Biochemist: The target is the putative toxin of a toxin-antitoxin system, a PIN family protein from Chloroflexota, or possibly one domain of it.

Target sequence: MMLRVVLDTNIYVSKVLIPSGLPAQAYRAWQDAQFELLTSPAILHELRNTLGYERIRRKYHITDGIVDELIGLLERHATVVVGTADVTGAIPADPSDEIVLACAVDGQADLIVSGDQHLLALASYHGIPIIPVRAFLARLALT

The starting design is a minibinder of 63 residues: SPELVAKLMPMLKAVAQEMGIPPEELQPYYDRHAEAMEAGDEEEGMEVVQELIRELARIDRAR

Co-folded model of the target and the binder:
């Protein structure tokens, strides 16, 4: 009965699409939510790259030791799917976001959470809704 | 970005749930993260994320 969710980890999302000042109620409801995290080797590689960017590491004081620990925890405890479903051409403007769609298709995801303009513009893919973080947290607050 | 910080905590909570850790044992991390994000303090939010990563990794190794 648990929602199967793919979380997009890309940081190239426009500031306009990233909500600021998320409601306190949404964050509190988040603490009680349960969902199954779906991931893939390609998404984990992208997450490692994202946390490796000099600007990100400097802003948040991130070290490789933390990144290695995070990736290891996800490899051991998230639902890792192959994530290679053929979604070629779904996002011609940004093929790198296709790894998120491939993971969702292979994992039979219920939901994709992303702040990426190109993914959000699809609204859904193969019946799988694509929503921003703020909407995801707000949905959790209603349950 | 606030989205990155906001997405990392759900990932860690999903890991903790799969590890079978009772939510009350990690509640201080969840509370601190929520308070930081409510205040718009992304840097504190990410610090909480990193502290929780260290704690989960420690528990995982002890098993």
């Amino acid at each position: 009965m648990m929602l199967r969710v793919v979380l997009d980890t890309n940081i190239y999302v426009s500031k306009v699409l990233i909500p600021s000042g998320l409601p306190a109620q949404a964050y509190r409801a988040w603490q009680d939510a349960q969902f199954e995290l779906l991931t893939s080797p390609a998404i984990l590689h992208e997450l490692r790259n994202t946390l490796g960017y000099e600007r990100i590491r400097r802003k948040y004081h991130i070290t490789d030791g933390i990144v290695d620990e995070l990736i290891g925890l996800l490899e051991r405890h998230a639902t890792v799917v192959v994530g290679t479903a053929d979604v070629t051409g779904a996002i011609p403007a940004d093929p790198s976001d296709e790894i998120v769609l491939a993971c969702a298709v292979d994992g039979q995801a219920d939901l994709i959470v992303s702040g990426d303009q190109h993914l959000l513009a699809l609204a859904s893919y193969h019946g799988i809704p694509i929503i921003p973080v703020r909407a995801f947290l707000a949905r959790l607050a209603l349950t | 970005s606030p989205e990155l910080v906001a997405k990392l905590m759900p990932m860690l909570k999903a890991v903790a749930q799969e590890m079978g850790i009772p939510p009350e044992e990690l509640q201080p991390y969840y509370d601190r993260h929520a308070e930081a994000m409510e205040a718009g303090d992304e840097e504190e939010g990410m610090e909480v994320v990193q502290e929780l990563i260290r704690e989960l990794a420690r528990i995982d190794r002890a098993r």

Where does it sit?

Structural biologist: Its three helices meet a largely helical site. This includes the target's Tyr27, Trp30 and Gln31, its Lys59 and Tyr60, and a stretch from Ile66 to His77 that mixes hydrophobic and charged side chains. Every structure and binding effect we discuss is inferred by computation, not observed.

Biochemist: What happens with aspartate in place of Glu18, in the binder's first helix?

Structural biologist: That design is predicted to bind far worse than the start. Glu18 rests against the target's His77 and hydrogen bonds to it. Aspartate keeps the charge but is a carbon shorter, so it may not reach, though the variant has no reliable pose in which to check.

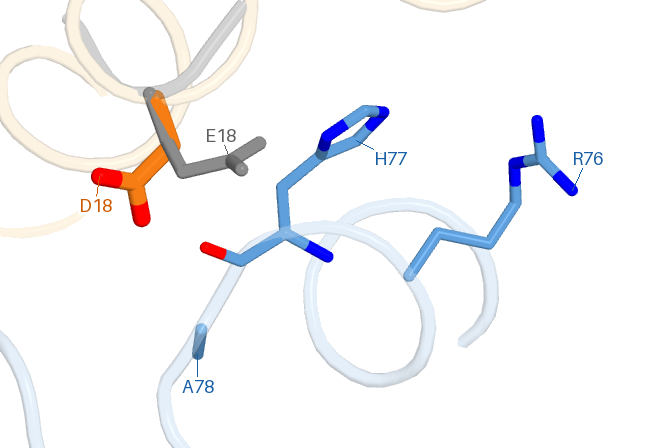
Aspartate in place of Glu18, laid onto the earlier pose near the target's Arg76 and His77, with the old side chain gray, the new one orange and target residues blue. Here and below, any dashes link polar atoms that lie close in one sampled model; the text goes by what most predictions agree on, which may be fewer bonds.

Biochemist: And phenylalanine in place of Met37 with lysine in place of Glu38, in the second helix?

Structural biologist: Together they are predicted to weaken binding greatly. Met37 lies against the target's Tyr27, while Glu38 touches its Ala24 and forms a salt bridge with its Arg28. Lysine could repel that arginine and phenylalanine could crowd the tyrosine, but the pose becomes uncertain and I cannot separate the two.

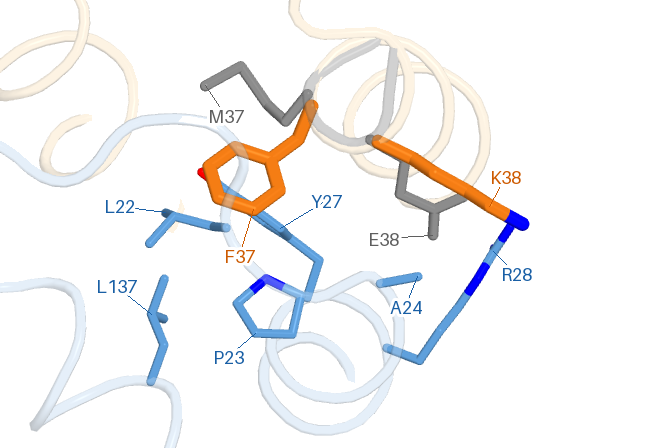
Phenylalanine in place of Met37 and lysine in place of Glu38, laid onto the earlier pose by the target's Ala24, Tyr27 and Arg28.

Biochemist: What about alanine in place of Pro10?

Structural biologist: This one is predicted to bind far better, and becomes the best design so far. Pro10 sits against the target's Phe35, whereas alanine only grazes Leu7, Trp30, Phe35 and Phe136. Elsewhere, the binder's Gln50 gains hydrogen bonds to the target's Thr63 and His61 backbone. Proline cannot donate a backbone hydrogen bond, so a small, helix-friendly replacement may let the first helix settle better.

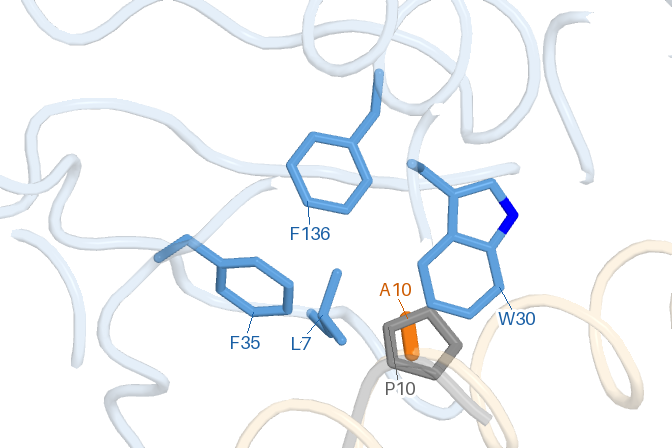
Alanine in place of Pro10, with the target's Leu7, Trp30, Phe35 and Phe136.

Biochemist: Keeping Ala10, how does aspartate in place of Glu42 fare?

Structural biologist: It is predicted to bind much worse. Like glutamate, it forms a salt bridge with the target's Lys59 and a hydrogen bond to Tyr60, so local contacts do not explain the drop. Despite some added packing elsewhere, the binder loses hydrogen bonds from Lys7 to the target's Asn10 and from Gln50 to His61 and Thr63. Perhaps the shorter side chain tugs the third helix out of position.

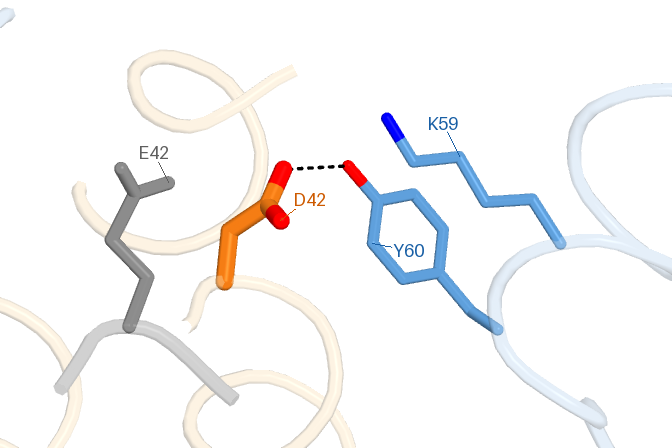
Aspartate in place of Glu42, beside the target's Lys59 and Tyr60.

Biochemist: Suppose we have valine in place of Leu4 and leucine in place of Ile53.

Structural biologist: The pair is predicted to weaken binding sharply, leaving no dependable pose. Leu4 contacts the target's Ile11, and Ile53, in the third helix, nestles against its Ile66, Glu69 and Leu70. Both substitutions stay hydrophobic, which suggests that size or branching matters at one position or both.

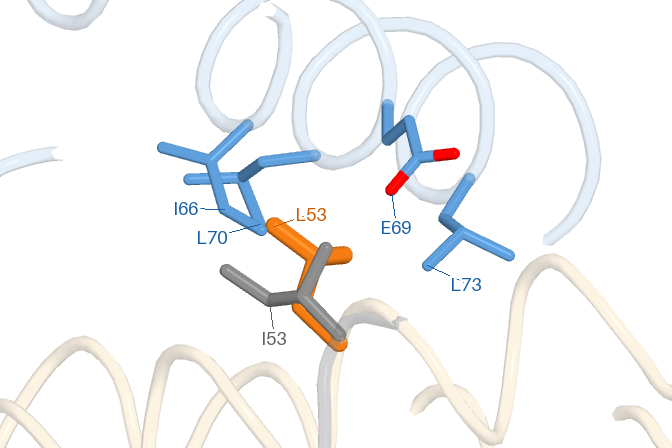
Leucine in place of Ile53, laid onto the earlier pose by the target's Ile66, Glu69 and Leu70.

Biochemist: And arginine in place of Lys13?

Structural biologist: It is predicted to bind about as well as the best design so far, and is not kept. Either long, positive side chain lies along the target's Trp30 and Gln31, and the hydrogen bond simply moves from the backbone of Gln31 to that of Trp30. New salt bridges from the binder's Asp31 and Glu35 to the target's Arg28 bring no evident benefit.

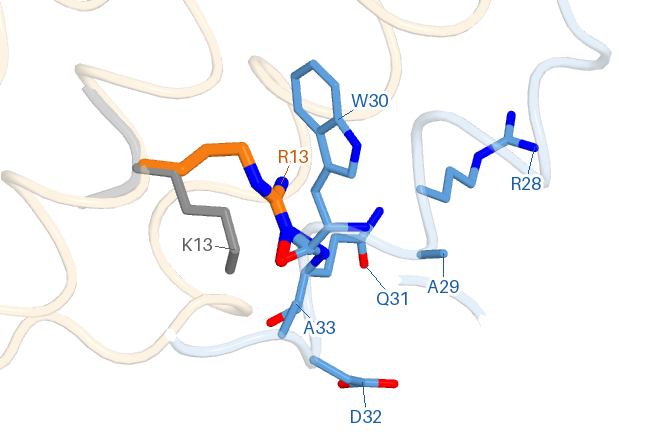
Arginine in place of Lys13, near the target's Trp30 and Gln31.

Biochemist: What does asparagine in place of Met46 do?

Structural biologist: It is predicted to weaken binding severely. Met46, in the third helix, leans on the target's Tyr60, and methionine's flexible, nonpolar chain suits an aromatic ring. Short, polar asparagine probably cannot supply that packing, although its placement is unresolved.

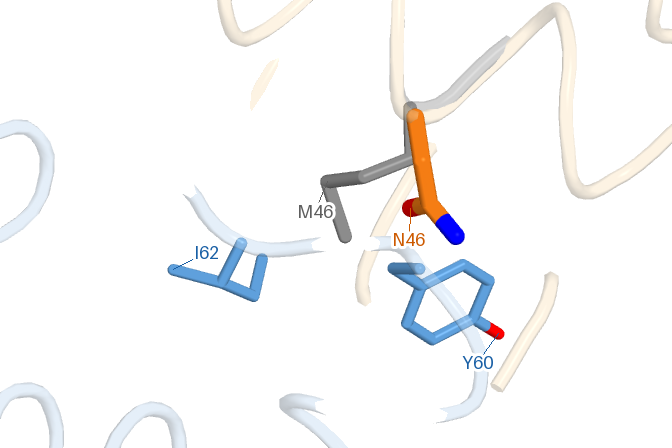
Asparagine in place of Met46, laid onto the earlier pose by the target's Tyr60 and Ile62.

Biochemist: How about glutamine in place of Glu35?

Structural biologist: Binding is predicted to stay much the same, so Glu35 remains. It has no consistent contact with the target, and glutamine merely brushes the target's Arg28. Charge seems to matter little at this peripheral spot in the second helix.

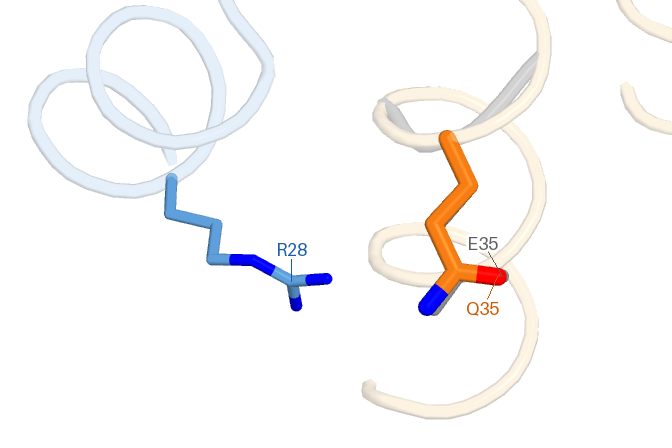
Glutamine in place of Glu35, with the target's Arg28.

Biochemist: And leucine in place of Met46?

Structural biologist: That too is predicted to bind far worse, with no trustworthy pose. Leucine is nonpolar, so hydrophobicity alone appears insufficient against the target's Tyr60. Both leucine and asparagine are branched and shorter than methionine, which suggests that its reach and flexibility are what count.

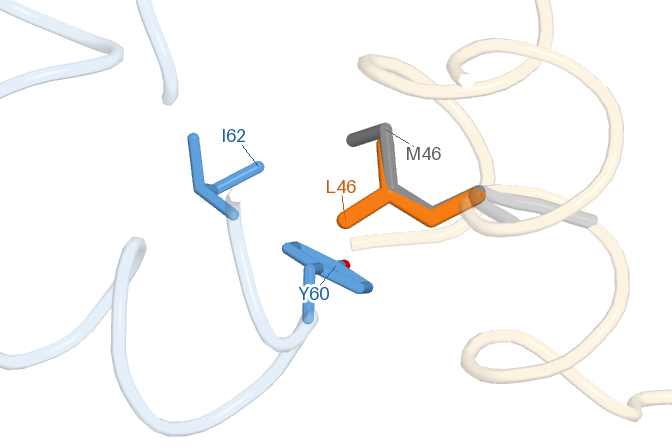
Leucine in place of Met46, laid onto the earlier pose by the target's Tyr60 and Ile62.

Biochemist: What comes of histidine in place of Val15 with leucine in place of Arg54?

Structural biologist: They are predicted to weaken binding by a wide margin. Val15 fits against the target's Leu73 and His77, and Arg54 lies along its Ile66. A larger, polar ring may not fit where valine does, and leucine lacks arginine's length. With no credible pose, either could be responsible.

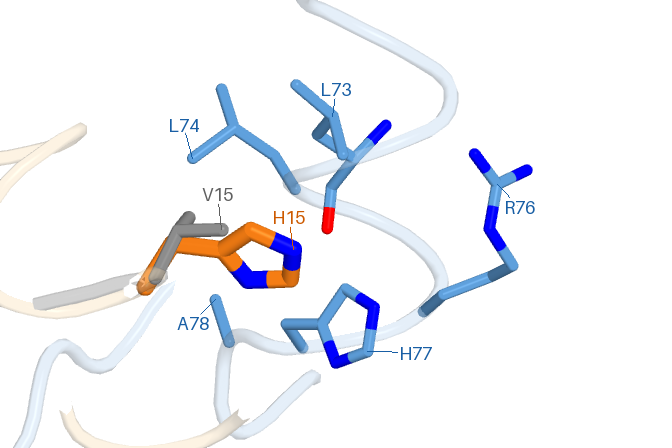
Histidine in place of Val15, laid onto the earlier pose by the target's Leu73 and His77.

Biochemist: And arginine in place of Ala10?

Structural biologist: The design is predicted to bind much worse, and cannot be placed reliably. Alanine lightly touches the target's Leu7, Trp30, Phe35 and Phe136. Arginine also favors helices, so the likelier problem is its bulk and charge in those nonpolar surroundings.

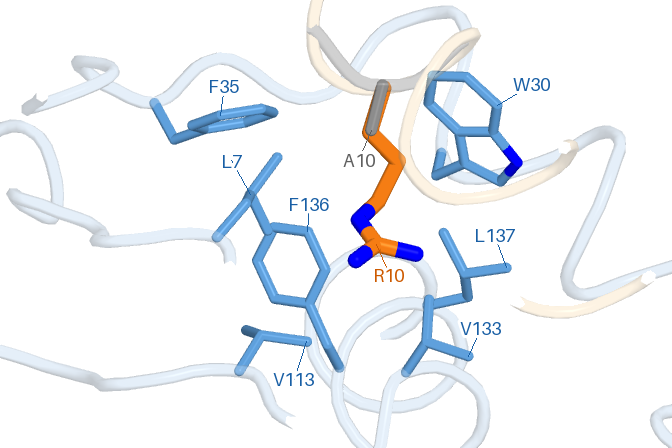
Arginine in place of Ala10, laid onto the earlier pose among the target's Leu7, Trp30, Phe35 and Phe136.

Biochemist: How do valine in place of Glu3 and isoleucine in place of Ala6 compare?

Structural biologist: They are predicted to leave binding roughly unchanged, and neither is kept. Glu3 contacts the target's Val13, Ile18 and Val133, while valine only skims Val133. Ala6 has faint contact with the target's Tyr27 and Val133, while isoleucine sits firmly against Leu22 and Val133. The loss and gain may cancel.

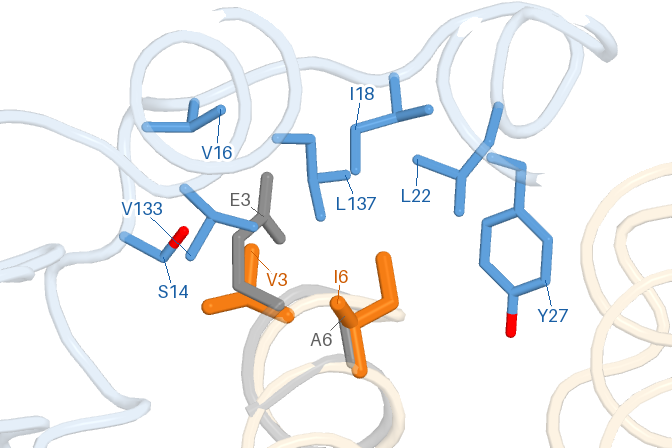
Valine in place of Glu3 and isoleucine in place of Ala6, near the target's Ile18, Leu22, Tyr27 and Val133.

Biochemist: What about phenylalanine in place of Lys7 with glutamine in place of Met11?

Structural biologist: This design is predicted to bind worse. Lys7 hydrogen bonds to the backbone of the target's Asp8 and Asn10 and touches Val133. Phenylalanine trades those bonds for broader packing, adding Leu7, Ile11 and Val113. Glutamine keeps methionine's contacts with the target's Leu7, Leu37 and Leu74, but brings a polar amide among them. Either change could carry the cost.

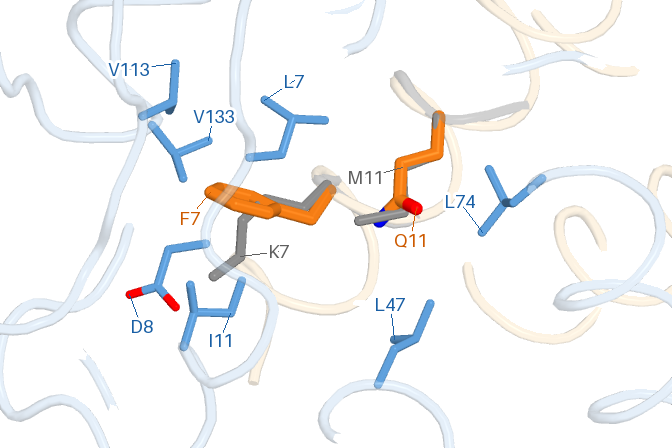
Phenylalanine in place of Lys7 and glutamine in place of Met11, with the target's Leu7, Asp8, Ile11, Leu74 and Val133.

Biochemist: And just isoleucine in place of Met11?

Structural biologist: On its own it is predicted to weaken binding greatly. Isoleucine keeps the target's Leu74 but meets Tyr27 and Trp30 instead of Leu7 and Leu37. The binder's Met9 and Lys13 also lose the target's Trp30, and its Lys7 loses Val133. A shorter, branched side chain may seat the first helix less well.

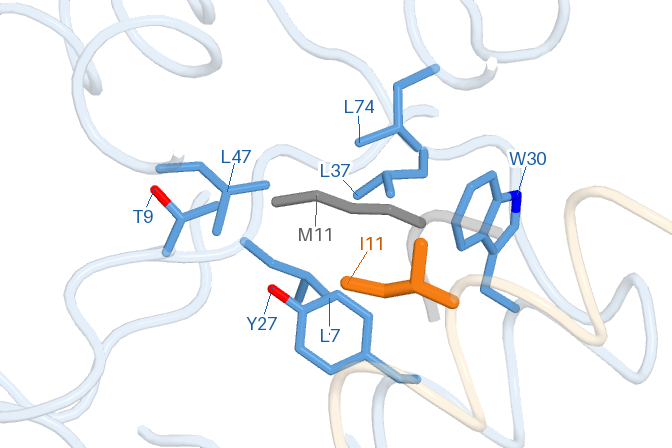
Isoleucine in place of Met11, among the target's Leu7, Tyr27, Trp30, Leu37 and Leu74.

Biochemist: What happens with valine in place of Lys7 and arginine in place of Gln17?

Structural biologist: They are predicted to strengthen binding, making this the best design so far. The pose shifts. Lysine's backbone hydrogen bonds give way to valine lying against the target's Pro23, Ala24 and Tyr27, a good match for a compact nonpolar group. Gln17 touches the target's Met2 and Gln34 and bonds to the Phe35 backbone, whereas arginine touches Ala33 and donates hydrogen bonds to the backbone of Trp30 and Gln31. The binder's Glu3 gains a bond to the target's Ala24 backbone, while its Met11 leaves Leu7 and Leu37. Neither substitution can take the credit alone.

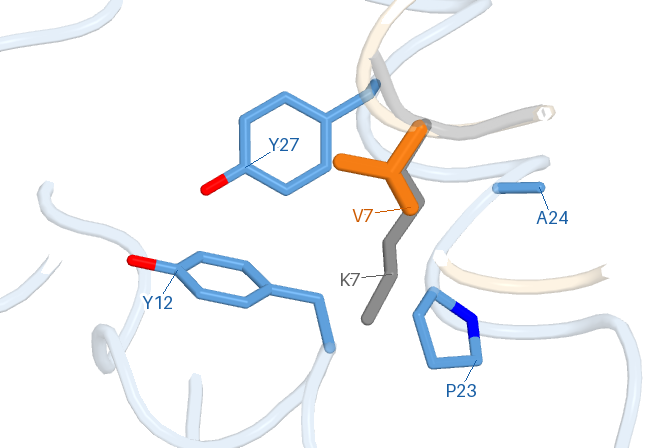
Valine in place of Lys7, with the old binder laid onto the new pose by the target's Pro23, Ala24 and Tyr27.

Biochemist: Carrying Val7 and Arg17 forward with Ala10, what about lysine in place of Arg61?

Structural biologist: It is predicted to bind about equally well, so Arg61 stays. Both residues form a salt bridge from the end of the third helix to the target's Glu69, and either positive group seems to serve.

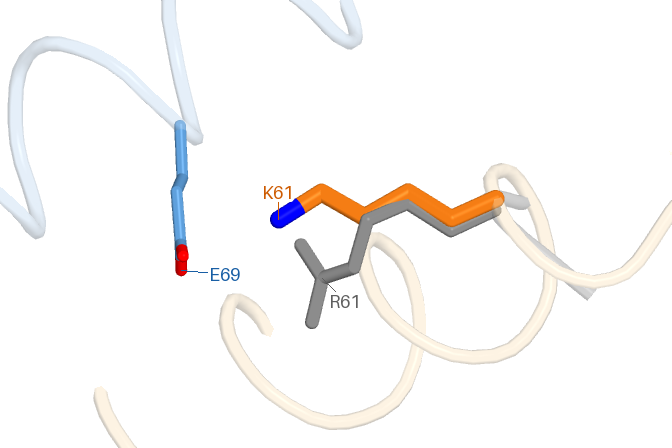
Lysine in place of Arg61, with the target's Glu69.

Biochemist: And isoleucine in place of Val7 with tryptophan in place of Glu42?

Structural biologist: The combination is predicted to have little effect on binding, and is not adopted. Isoleucine meets the target's Pro23, Ala24 and Tyr27 just as valine does. Tryptophan gives up the salt bridge to Lys59 and the hydrogen bond to Tyr60, hardly reaching that tyrosine. Those bonds may be dispensable in this pose, unless isoleucine offsets their loss.

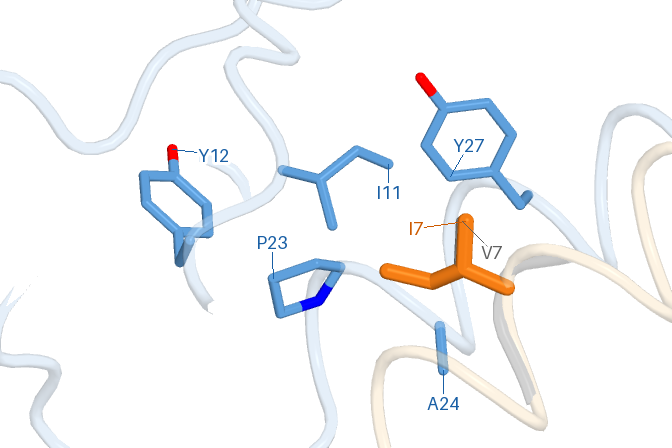
Isoleucine in place of Val7, beside the target's Pro23, Ala24 and Tyr27.

Biochemist: How about arginine in place of Lys13 together with arginine in place of Ile53?

Structural biologist: That design is predicted to bind far worse, and has no convincing pose. Lys13 now touches the target's Gln31, while Ile53 still fits against its Ile66, Glu69 and Leu70. I suspect the bulky charge on that largely hydrophobic patch, since Arg13 alone makes little difference, though that comparison uses the earlier pose.

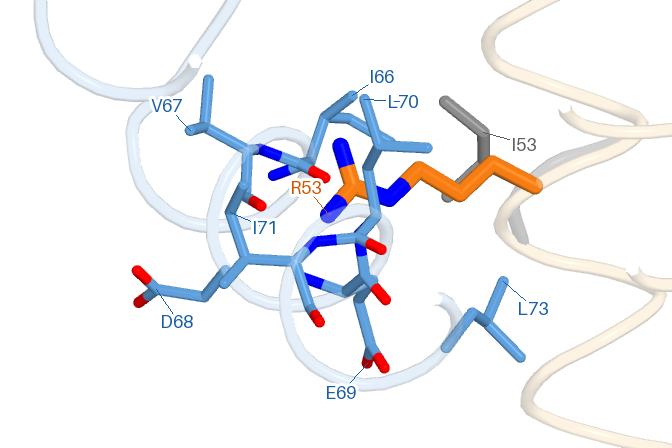
Arginine in place of Ile53, laid onto the earlier pose by the target's Ile66, Glu69 and Leu70.

Biochemist: Which design is best overall?

Structural biologist: The one with valine in place of Lys7, alanine in place of Pro10 and arginine in place of Gln17. It is predicted to bind far better than the start, with a confidently modelled interface.

Final sequence: SPELVAVLMAMLKAVAREMGIPPEELQPYYDRHAEAMEAGDEEEGMEVVQELIRELARIDRAR

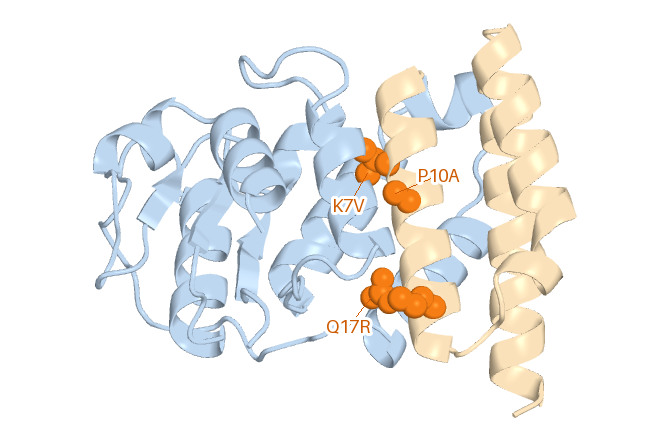
The whole final complex, with the target pale blue, the binder pale orange and side chains that differ from the start as orange spheres.

Biochemist: So what does this target want from a binder?

Structural biologist: In the binder's first helix, the predictions favor a compact hydrophobic residue at position 7, small alanine at 10 and flexible methionine at 11, gathered around the target's Tyr27. They favor Val15 against the target's Leu73, Glu18 beside its His77, and Arg17 reaching the backbone of its Trp30 and Gln31, although positions 7, 15 and 17 change only in pairs.

In the third helix, they favor Met46 against the target's Tyr60 and probably Ile53 against its Ile66 and Leu70. The binder's Gln50 bonds to the target's Tyr60 backbone, Asp60 pairs with its Arg76, and either positive residue at 61 complements its Glu69.

The predictions argue against proline or arginine at binder position 10, aspartate at 18 or 42, isoleucine at 11, leucine or asparagine at 46 and, less certainly, lysine at 38 or arginine at 53. Peripheral positions look forgiving, but at the close contacts, keeping charge or hydrophobicity is often not enough without the matching length and shape.